# Learning What a Kinase-Like Surface Wants from a Two-Helix Binder

The target is a nucleoside diphosphate kinase-like domain-containing protein from Spirurina, a group of parasitic nematodes; the sequence used may be one domain of it. Enzymes of the nucleoside diphosphate kinase family move phosphate groups between nucleotides.

Target sequence: MLSLTFAMIKPEAVAVPYITKVIWDEILANNLEIVGAKRICMNREVAEKLYSVHERKFFYDRLIQHIISGPVIVMKLGCITGNAIERWRALMGPSKMLRTLQLQNSSSLRARFALSDTRNLVHGADSQQTANYELSLFAPYPKIHLQNMLPKMNRCVALSGQKRT

The binder is a minibinder of 82 residues, mostly two long helices joined by a loop.

Starting binder sequence: NETLKFLLKLLLKFQKEFDEIDEASEAHFEKMEKKEAKDGEKDKKAKKKDKEADEIYDEVDKIWRKVFKAYHEMEEELEKAQ

Computed backbone of the complex, before any changes:
Amino acid sequence: MLSLTFAMIKPEAVAVPYITKVIWDEILANNLEIVGAKRICMNREVAEKLYSVHERKFFYDRLIQHIISGPVIVMKLGCITGNAIERWRALMGPSKMLRTLQLQNSSSLRARFALSDTRNLVHGADSQQTANYELSLFAPYPKIHLQNMLPKMNRCVALSGQKRT
Amino acid sequence: NETLKFLLKLLLKFQKEFDEIDEASEAHFEKMEKKEAKDGEKDKKAKKKDKEADEIYDEVDKIWRKVFKAYHEMEEELEKAQ
């Protein structure tokens, strides 16, 4: 049975097509299948459902405002040879201790490209129950190529976060 | 390739600023966790305005905008060179 998880590329990464391409390629290179994906602009209601575990945190409103501020890429990831949740979370890397990870020469996405603990590039479910819930929020997940997620990949000529297509 | 090299140079250029923000953010989160434990259930609606959190997020946004601006300017310079 194919192991499945929810994954998302956050607005700050989608705004830079080259970073999006690197994330996409790293997923495929790490024994994860992109079963389906789409680029969307999330409304507040859906964002609140996605982040409901943080509802009472002091940073909640800014978290919601960030995630609805521009397009995201939501994905259904699969893994035949193992646990998709664990594989994706290992590829993402920890959301904290960025300095420590850089000193350890970590190859995770966050160690390479995250700018801070609060701008950390990607999202992944932390359990199968969470994965199933988060996957249900964004169904359906069409099977499409990376080219359909980015305006122009080769030259990165459309790099403004406000001009995403 | 050249675009990736530029992005990595840009990330390294701002690395110390982001390290400072990470330290400030971690200290603030720890402080808020202790405050929530001390104040109990009456503060469970702690979605109130938090000036320190706003300052941390504002600094992150400023640096992120500098990164985007520098990246966009690099792409414009490459187009002019053609």
């Amino acid at each position: 049975m194919l192991s499945l998880t929810f994954a998302m590329i956050k607005p700050e990464a989608v705004a830079v097509p080259y970073i999006t391409k690197v994330i996409w390629d790293e997923i495929l290179a790490n024994n994860l299948e992109i079963v389906g994906a789409k680029r969307i602009c999330m409304n507040r209601e859906v964002a609140e459902k996605l982040y409901s575990v943080h509802e009472r945190k002091f940073f909640y409103d800014r978290l919601i405002q960030h995630i609805i501020s521009g397009p995201v890429i939501v994905m259904k990831l699969g893994c035949i040879t193992g646990n998709a949740i664990e594989r994706w979370r290992a590829l993402m890397g920890p959301s904290k201790m960025l300095r420590t990870l850089q000193l350890q020469n970590s190859s995770s996405l966050r160690a390479r490209f995250a700018l801070s603990d609060t701008r950390n590039l990607v999202h992944g479910a932390d359990s199968q129950q969470t994965a199933n819930y988060e996957l249900s929020l964004f169904a359906p997940y069409p099977k499409i190529h990376l080219q359909n997620m980015l305006p122009k990949m080769n030259r990165c000529v459309a790099l403004s976060g406000q001009k995403r297509t | 390739n050249e675009t990736l090299k530029f992005l990595l140079k840009l990330l390294l250029k701002f690395q110390k600023e982001f390290d400072e923000i990470d330290e400030a953010s971690e200290a603030h989160f720890e402080k808020m966790e202790k405050k929530e434990a001390k104040d109990g259930e009456k503060d469970k609606k702690a979605k109130k305005k938090d000036k320190e959190a706003d300052e941390i997020y504002d600094e992150v946004d400023k640096i992120w905008r500098k990164v985007f601006k520098a990246y966009h300017e690099m792409e414009e310079e490459l187009e002019k060179a053609q």

The target's site combines helical residues (Glu12, Ala15, Pro17, Tyr18, Ile19, Phe59, Arg62 and Arg110 to Phe113) with loop residues (Val16, Glu55 to Phe58, Lys96, Met97 and Ala114 to Arg119). It offers exposed aromatic rings, many positive charges and a few negative ones, such as Asp117.

Every structure and outcome here is computed, and no experiment stands behind any of them. The starting binder has no reliable modelled placement on the target, so its contacts can't be described at first. Each variant below is made from the best design so far. Pause at each question and guess before reading on.

## 1. D19Y/D22Y

Both changes sit in the binder's first helix, where two negatively charged aspartates become larger, aromatic tyrosines. With no trusted placement for the best design so far, the contacts of Asp19 and Asp22 are unknown. What does trading two charges for two rings do?

Prediction: the variant is a poorer predicted binder, and the starting design stays the best so far. The new tyrosines can't be placed with confidence either, so the contacts offer no explanation. The changes come together, so neither can be blamed alone.

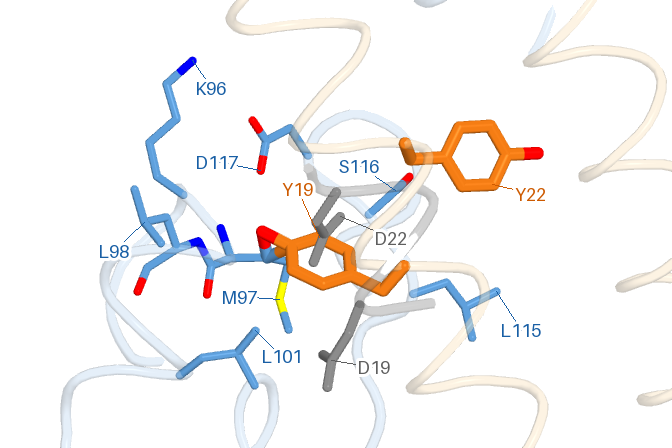
Close-up of D19Y/D22Y near target residues Lys96, Leu115, Ser116 and Asp117, with the old side chains in gray, the new ones in orange and the target's residues in blue. Here and below, any dashes link polar atoms that lie close in one sampled model; the description keeps to bonds found in a majority of the models.

## 2. F29Y

Phe29 lies further along the binder's first helix. Tyrosine keeps the ring and adds a polar hydroxyl. The contacts of Phe29 are still unknown in the best design so far. Does one extra polar group matter here?

Prediction: predicted affinity falls, and the change is not kept. Again neither version has a dependable placement, so the reason stays open.

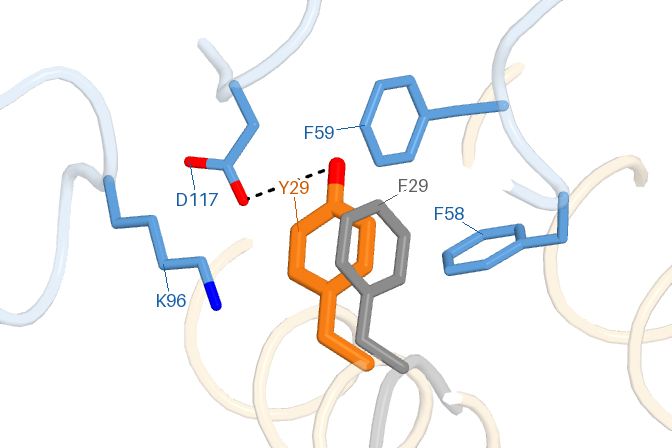
Close-up of F29Y near target residues Phe58, Phe59, Lys96 and Asp117.

## 3. L11K/H72N

Here a greasy leucine in the binder's first helix becomes a positively charged lysine, and a histidine in the second helix becomes a smaller, neutral asparagine. Neither old residue has a known contact. Would a lysine suit a surface already rich in arginine?

Prediction: predicted binding is improved, and this variant becomes the best design so far. The model now places the binder with confidence. Lys11 hydrogen-bonds to the backbone of the target's Ala111, Arg112 and Ala114, while Asn72 has no lasting contact. A likely reason is that lysine can satisfy polar backbone groups that leucine can't, though the two changes were made together and share the credit.

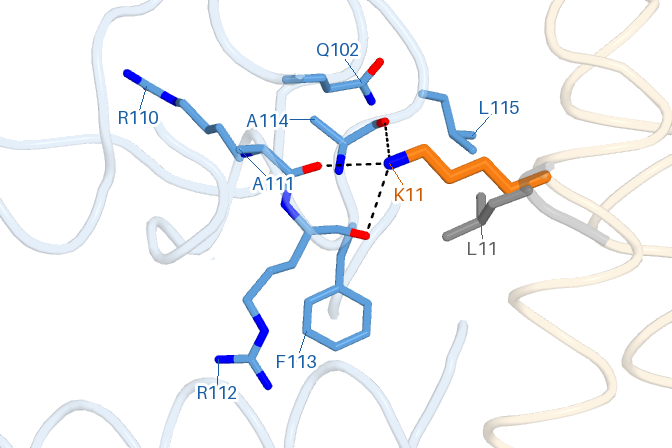
Close-up of L11K near target residues Arg110, Ala111, Arg112 and Ala114.

## 4. F29G

Position 29 returns, now with its contacts visible: the binder's Phe29 rests against the target's Phe58 and Phe59. Glycine removes the side chain altogether. What happens when a ring that touches two other rings disappears?

Prediction: the change is predicted to boost binding, and it is carried forward. Gly29 keeps only a faint contact with the target's Phe58, so the contacts alone don't explain the gain. Perhaps less bulk is welcome here, which would also fit the poorer result for the slightly larger tyrosine, although that was tried on an earlier design.

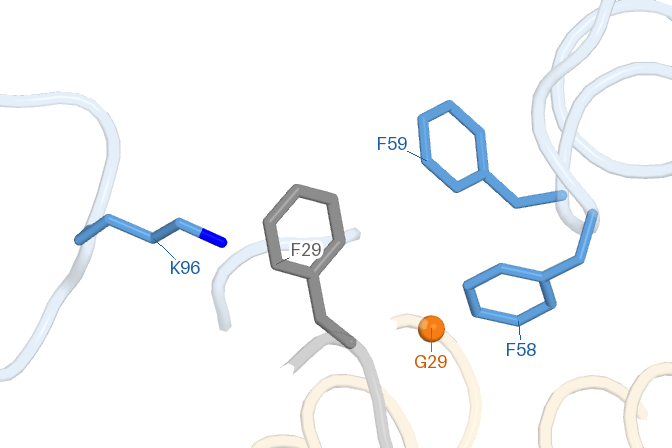
Close-up of F29G near target residues Phe58, Phe59 and Lys96.

## 5. Y71Q

Tyr71, in the binder's second helix, lies against the target's Val16. Glutamine is polar and has no ring. Can it stand in for tyrosine beside a greasy valine?

Prediction: predicted affinity falls sharply, and the best design so far keeps its tyrosine. The variant loses its reliable placement, so no new contacts can be read. The likely reason is that glutamine gives up the aromatic surface that covers Val16.

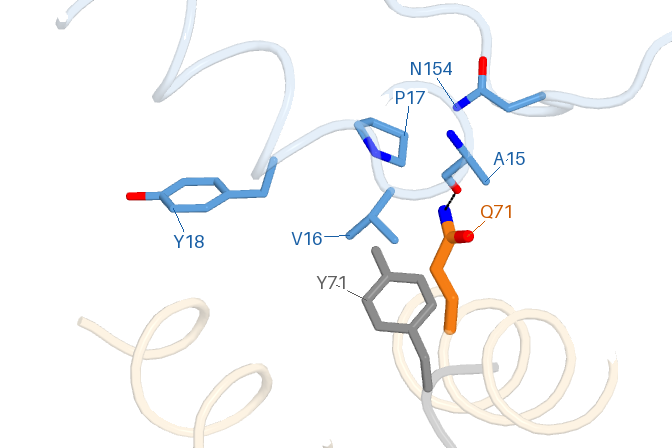
Close-up of Y71Q near target residues Ala15, Val16, Pro17 and Tyr18.

## 6. E41V

Glu41 sits in the loop between the binder's helices and has no lasting contact with the target. Valine swaps its negative charge for a small, greasy side chain. The nearby target residue is Arg56. Is giving up a negative charge near an arginine wise?

Prediction: this is a better predicted binder, and it becomes the best design so far. Val41 now lies against the target's Arg56, and the binder's Glu36 forms a salt bridge with that same arginine. The gain may come from this pairing of greasy contact and opposite charge, which the earlier glutamate did not provide.

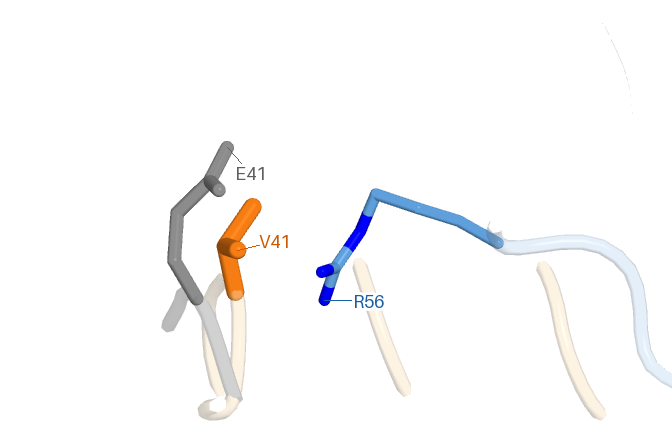
Close-up of E41V near target residue Arg56.

## 7. A53G

Ala53, near the start of the binder's second helix, touches the target's Phe58. Glycine differs only by losing a methyl group. Is so small a change noticeable?

Prediction: predicted binding is reduced, and the alanine stays. The binder shifts in the model. Gly53 only grazes the target's Arg62, and the binder's Glu33 and Tyr57 lose their contacts with Lys57 and Phe59. Glu36 trades its salt bridge with Arg56 for contacts with Phe58, and Asp50 gains a salt bridge with Arg62, but these do not make up the difference. Glycine probably costs both the small contact with Phe58 and some stiffness in the helix.

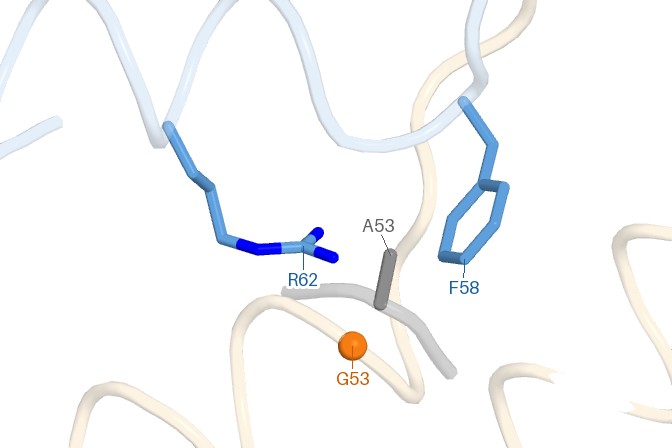
Close-up of A53G near target residues Phe58 and Arg62.

## 8. E26P

Glu26, in the middle of the binder's first helix, lightly touches the target's Lys96. Proline has no charge and a rigid ring that ties back to its own backbone. How does the helix take it?

Prediction: the change is predicted to be very harmful, and Glu26 remains. No trustworthy placement survives. Proline tends to break or kink a helix when placed mid-way, which is the likely cause, and it also removes a negative charge near a lysine.

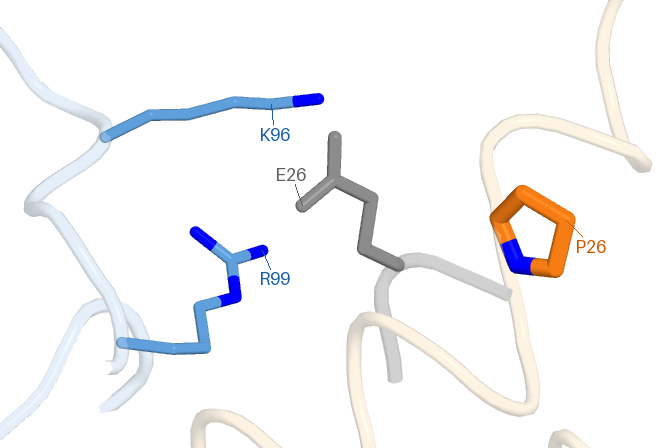
Close-up of E26P near target residues Lys96 and Arg99, with the variant laid onto the earlier design's pose.

## 9. D50W/D54W

Two aspartates become bulky tryptophans. The binder's Asp50, at the end of the loop, only brushes the target's Phe58; Asp54, in the second helix, forms a salt bridge with Arg62. Could two large rings make more of the phenylalanines nearby?

Prediction: this is a far poorer predicted binder, and both aspartates stay. The model no longer finds a dependable placement. Losing the charge that pairs with Arg62 is a plausible part of the reason, but the pair can't show how much each change contributes.

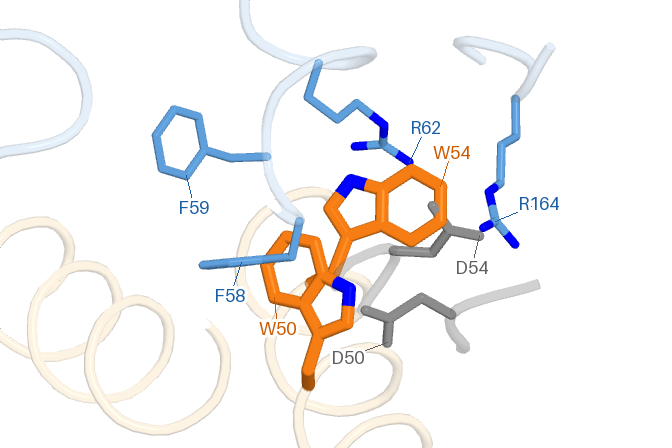
Close-up of D50W/D54W near target residues Phe58, Phe59 and Arg62, with the variant laid onto the earlier design's pose.

## 10. E26D/V60Q

Glu26 becomes aspartate, with the same charge on a shorter side chain. In the second helix, Val60, which lies against the target's Thr118 and Arg119, becomes the longer, polar glutamine. Glu26 still touches Lys96 only lightly. Are these gentle swaps tolerated?

Prediction: predicted binding is strongly reduced, and neither change is kept. Gln60 does gain a hydrogen bond to Thr118, but it no longer touches Arg119. Asp26 ends up near the target's Asp117, and the binder's Lys11 and Asp22 lose contacts with Leu115 and Asp117. Two negative charges close together probably repel, though this pair alone can't divide the blame.

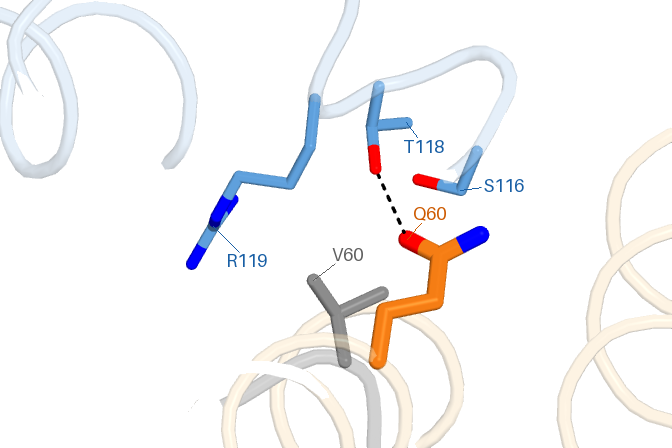
Close-up of V60Q near target residues Ser116, Thr118 and Arg119.

## 11. L4E/W64T

Leu4, near the start of the binder's first helix, lies against the target's Tyr18 and Phe113; it becomes a negatively charged glutamate. Trp64, in the second helix, covers the target's Glu12, Leu115, Arg119 and Leu159; it becomes a small threonine. Does the design survive giving up so much greasy surface?

Prediction: predicted affinity rises, and the variant becomes the best design so far. Glu4 still touches Tyr18 and Phe113, and adds a hydrogen bond to Tyr18 and a salt bridge with Arg112. Thr64 merely grazes Arg119, and Lys11 loses its contact with Leu115. The new opposite-charge pair is a likely source of the gain, but the changes arrive together, so the effect of losing the tryptophan is unknown.

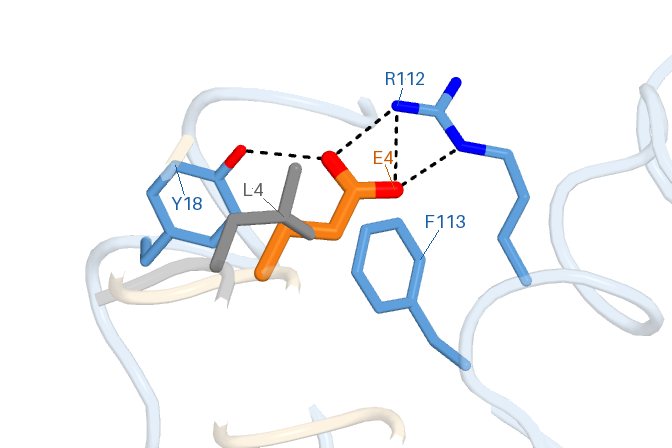
Close-up of L4E near target residues Tyr18, Arg112 and Phe113.

## 12. Q15A

Gln15 is in the binder's first helix and makes no lasting contact with the target. Alanine is smaller and greasy, and it suits helices well. Is a residue that touches nothing free to change?

Prediction: it is a poorer predicted binder, so Gln15 stays. Ala15 makes no lasting contact either. Elsewhere, the binder's Met32 lets go of the target's Phe58, but whether that matters is unclear, and the contacts don't explain the drop.

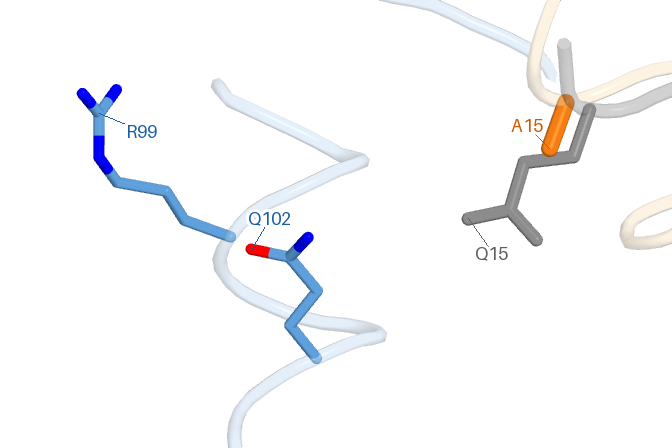
Close-up of Q15A near target residues Arg99 and Gln102.

## 13. L8F

Leu8, also in the binder's first helix, has no steady contact with the target. Phenylalanine is larger and aromatic. Does extra greasy surface find something to hold?

Prediction: predicted binding is unchanged, and the best design so far keeps its leucine. Phe8 reaches the target's Ala111 and Arg112, but only faintly, which probably explains why the added size brings so little.

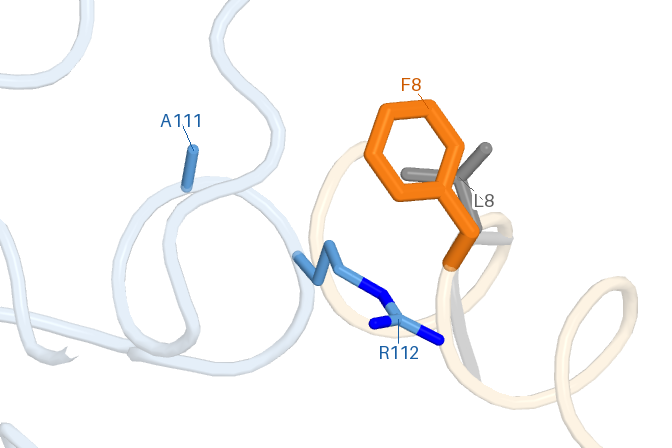
Close-up of L8F near target residues Ala111 and Arg112.

## 14. N1D/K35E

Asn1, at the binder's very first position, just reaches the target's Tyr18; aspartate adds a negative charge. Lys35, late in the first helix, has no steady contact, and glutamate reverses its charge. Do two more negative charges help against this largely positive surface?

Prediction: the pair is predicted to be harmless but no improvement, so it isn't carried forward. Asp1 gains a hydrogen bond and closer contact with Tyr18, while Glu35 still meets nothing steadily. Met32 again loses Phe58, this time without a predicted penalty. The changes may offset each other, or neither may matter much.

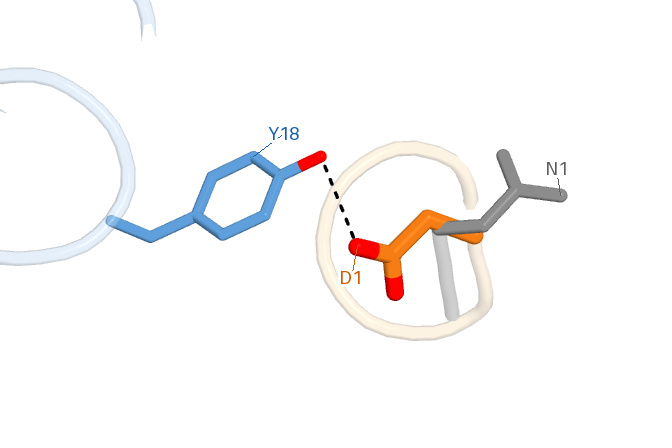
Close-up of N1D near target residue Tyr18.

## 15. D50P

Asp50, at the end of the binder's loop, is tested alone. It still makes only slight contact with the target's Phe58. Proline is often at home in loops. Is it at home in this one?

Prediction: the change is predicted to diminish binding severely, and Asp50 stays. The reliable placement is lost. So faint a contact can't account for so large a fall; proline's rigidity may disturb the way the loop leads into the second helix.

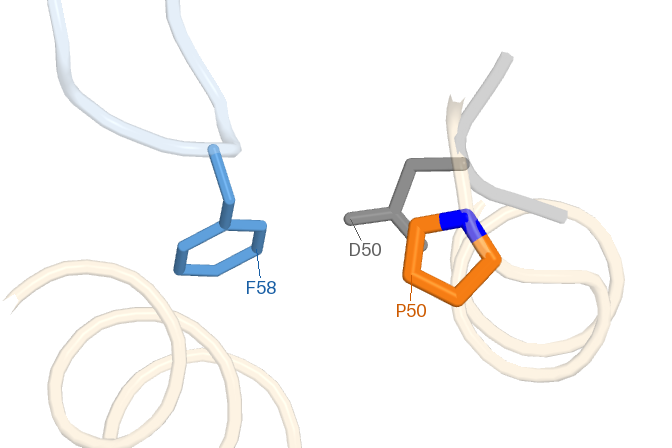
Close-up of D50P near target residue Phe58, with the variant laid onto the earlier design's pose.

## 16. E26D

This is the aspartate swap from the earlier pair, now on its own. In the best design so far, the binder's Glu26 forms a full salt bridge with the target's Lys96. Aspartate carries the same charge on a shorter side chain. Is charge all that counts?

Prediction: predicted affinity falls far, and the glutamate is kept. Asp26 still pairs with Lys96 but again lies close to the target's Asp117. Asn1 gains a hydrogen bond to Tyr18, while Asp54 loses its salt bridge with Arg62. Repulsion from Asp117 is a likely reason, and this change alone is enough for a large predicted loss.

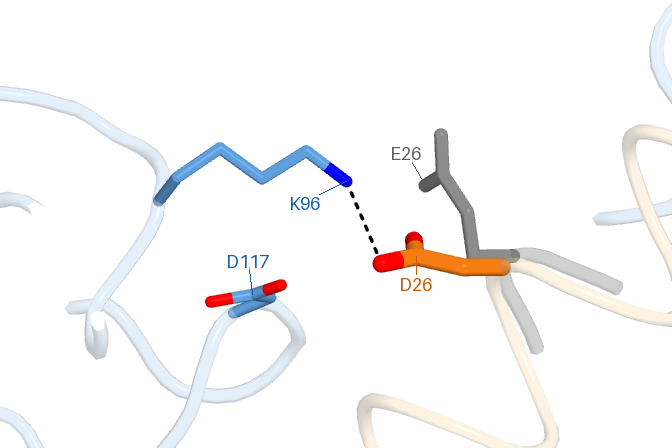
Close-up of E26D near target residues Lys96 and Asp117.

## 17. D50K/V60I

The binder's Asp50 switches to a positive lysine, and Val60, which rests on the target's Arg119, becomes the slightly larger isoleucine. Asp50 still barely meets Phe58. Does reversing the charge fare differently from the earlier changes at position 50?

Prediction: the variant is a much poorer predicted binder, and both old residues stay. No confident placement remains. Lysine adds positive charge facing a positive surface, which may be part of the cause, but the isoleucine can't be cleared.

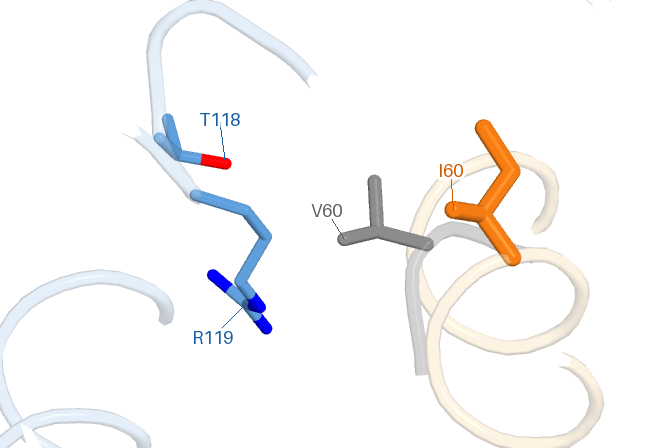
Close-up of V60I near target residues Thr118 and Arg119.

## 18. E4R

Glu4 in the binder's first helix touches the target's Tyr18 and Phe113, hydrogen-bonds to Tyr18 and forms a salt bridge with Arg112. Arginine is long and positively charged. Can its reach make up for the reversed charge?

Prediction: predicted binding is reduced, and Glu4 stays. Arg4 keeps only its contact with Tyr18. Lys11 gains a contact with Arg112, while Val67 loses Leu115. The simplest inference is that a positive side chain can't pair with the target's Arg112 as glutamate does.

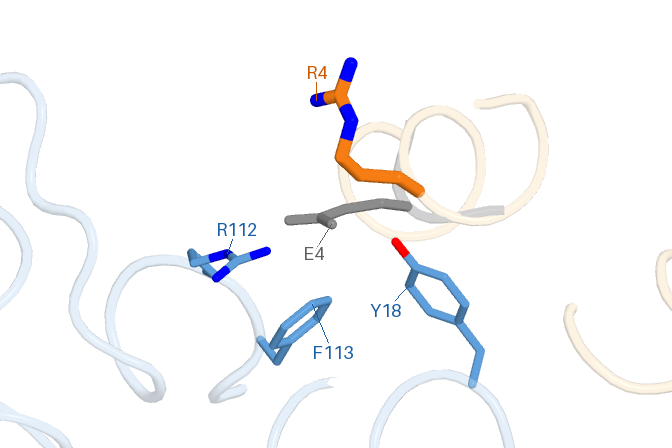
Close-up of E4R near target residues Tyr18, Arg112 and Phe113.

## The best design overall

The best design is the one from L4E/W64T, which also carries L11K/H72N, F29G and E41V. It is a far better predicted binder than the start, and its modelled interface is confident.

Final binder sequence: NETEKFLLKLKLKFQKEFDEIDEASEAHGEKMEKKEAKDGVKDKKAKKKDKEADEIYDEVDKITRKVFKAYNEMEEELEKAQ

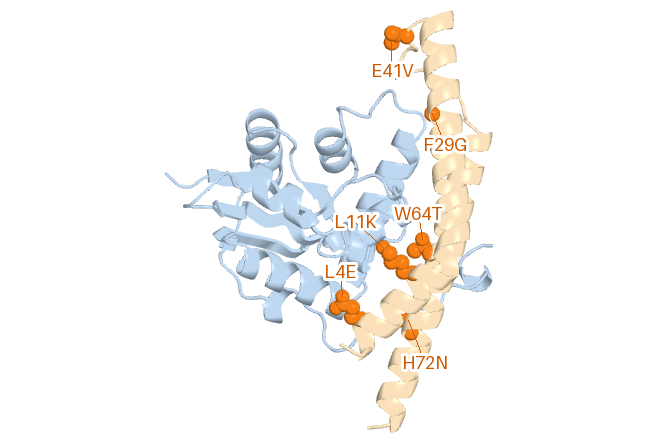
The whole final complex, with the target in pale blue, the binder in pale orange and the side chains that differ from the start as orange spheres.

## What this target wants from a binder

The predictions favor a binder that answers the target's positive charges with well-placed negative ones. In the final model, the binder's Glu4 pairs with Arg112, Glu26 with Lys96, Glu33 with Lys57, Asp54 and Asp58 with Arg62, and Asp61 with Arg62 and Arg119. Length matters as well as charge: at position 26, glutamate is favored over aspartate, which comes near the target's Asp117. At position 4, arginine is disfavored, while the gain over leucine came alongside W64T.

Greasy and aromatic side chains belong where the target is greasy. The binder's Leu7 covers Tyr18, Ile19 and Phe113; Phe68 and Tyr71 meet the patch around Val16; and Val67 touches Leu115. Tyr71 should keep its ring, since glutamine there is predicted to be very costly. Small residues suit some places: alanine is favored over glycine at 53, and glycine over phenylalanine at 29. Valine serves at 41, beside Arg56.

Lysine at 11 reaches the target's backbone around Arg110 to Ala114, though its benefit was seen only together with H72N.

The predictions advise against proline at positions 26 and 50, and against disturbing Asp50 at all: its contact is slight, yet all three variants that changed it fell far, one of them with no other change. Val60 is best left alone, although both of its replacements were tested beside a second harmful or suspect change. Finally, a residue without contacts isn't always free to change, as Gln15 shows, and a new contact isn't always a gain, as Phe8 shows.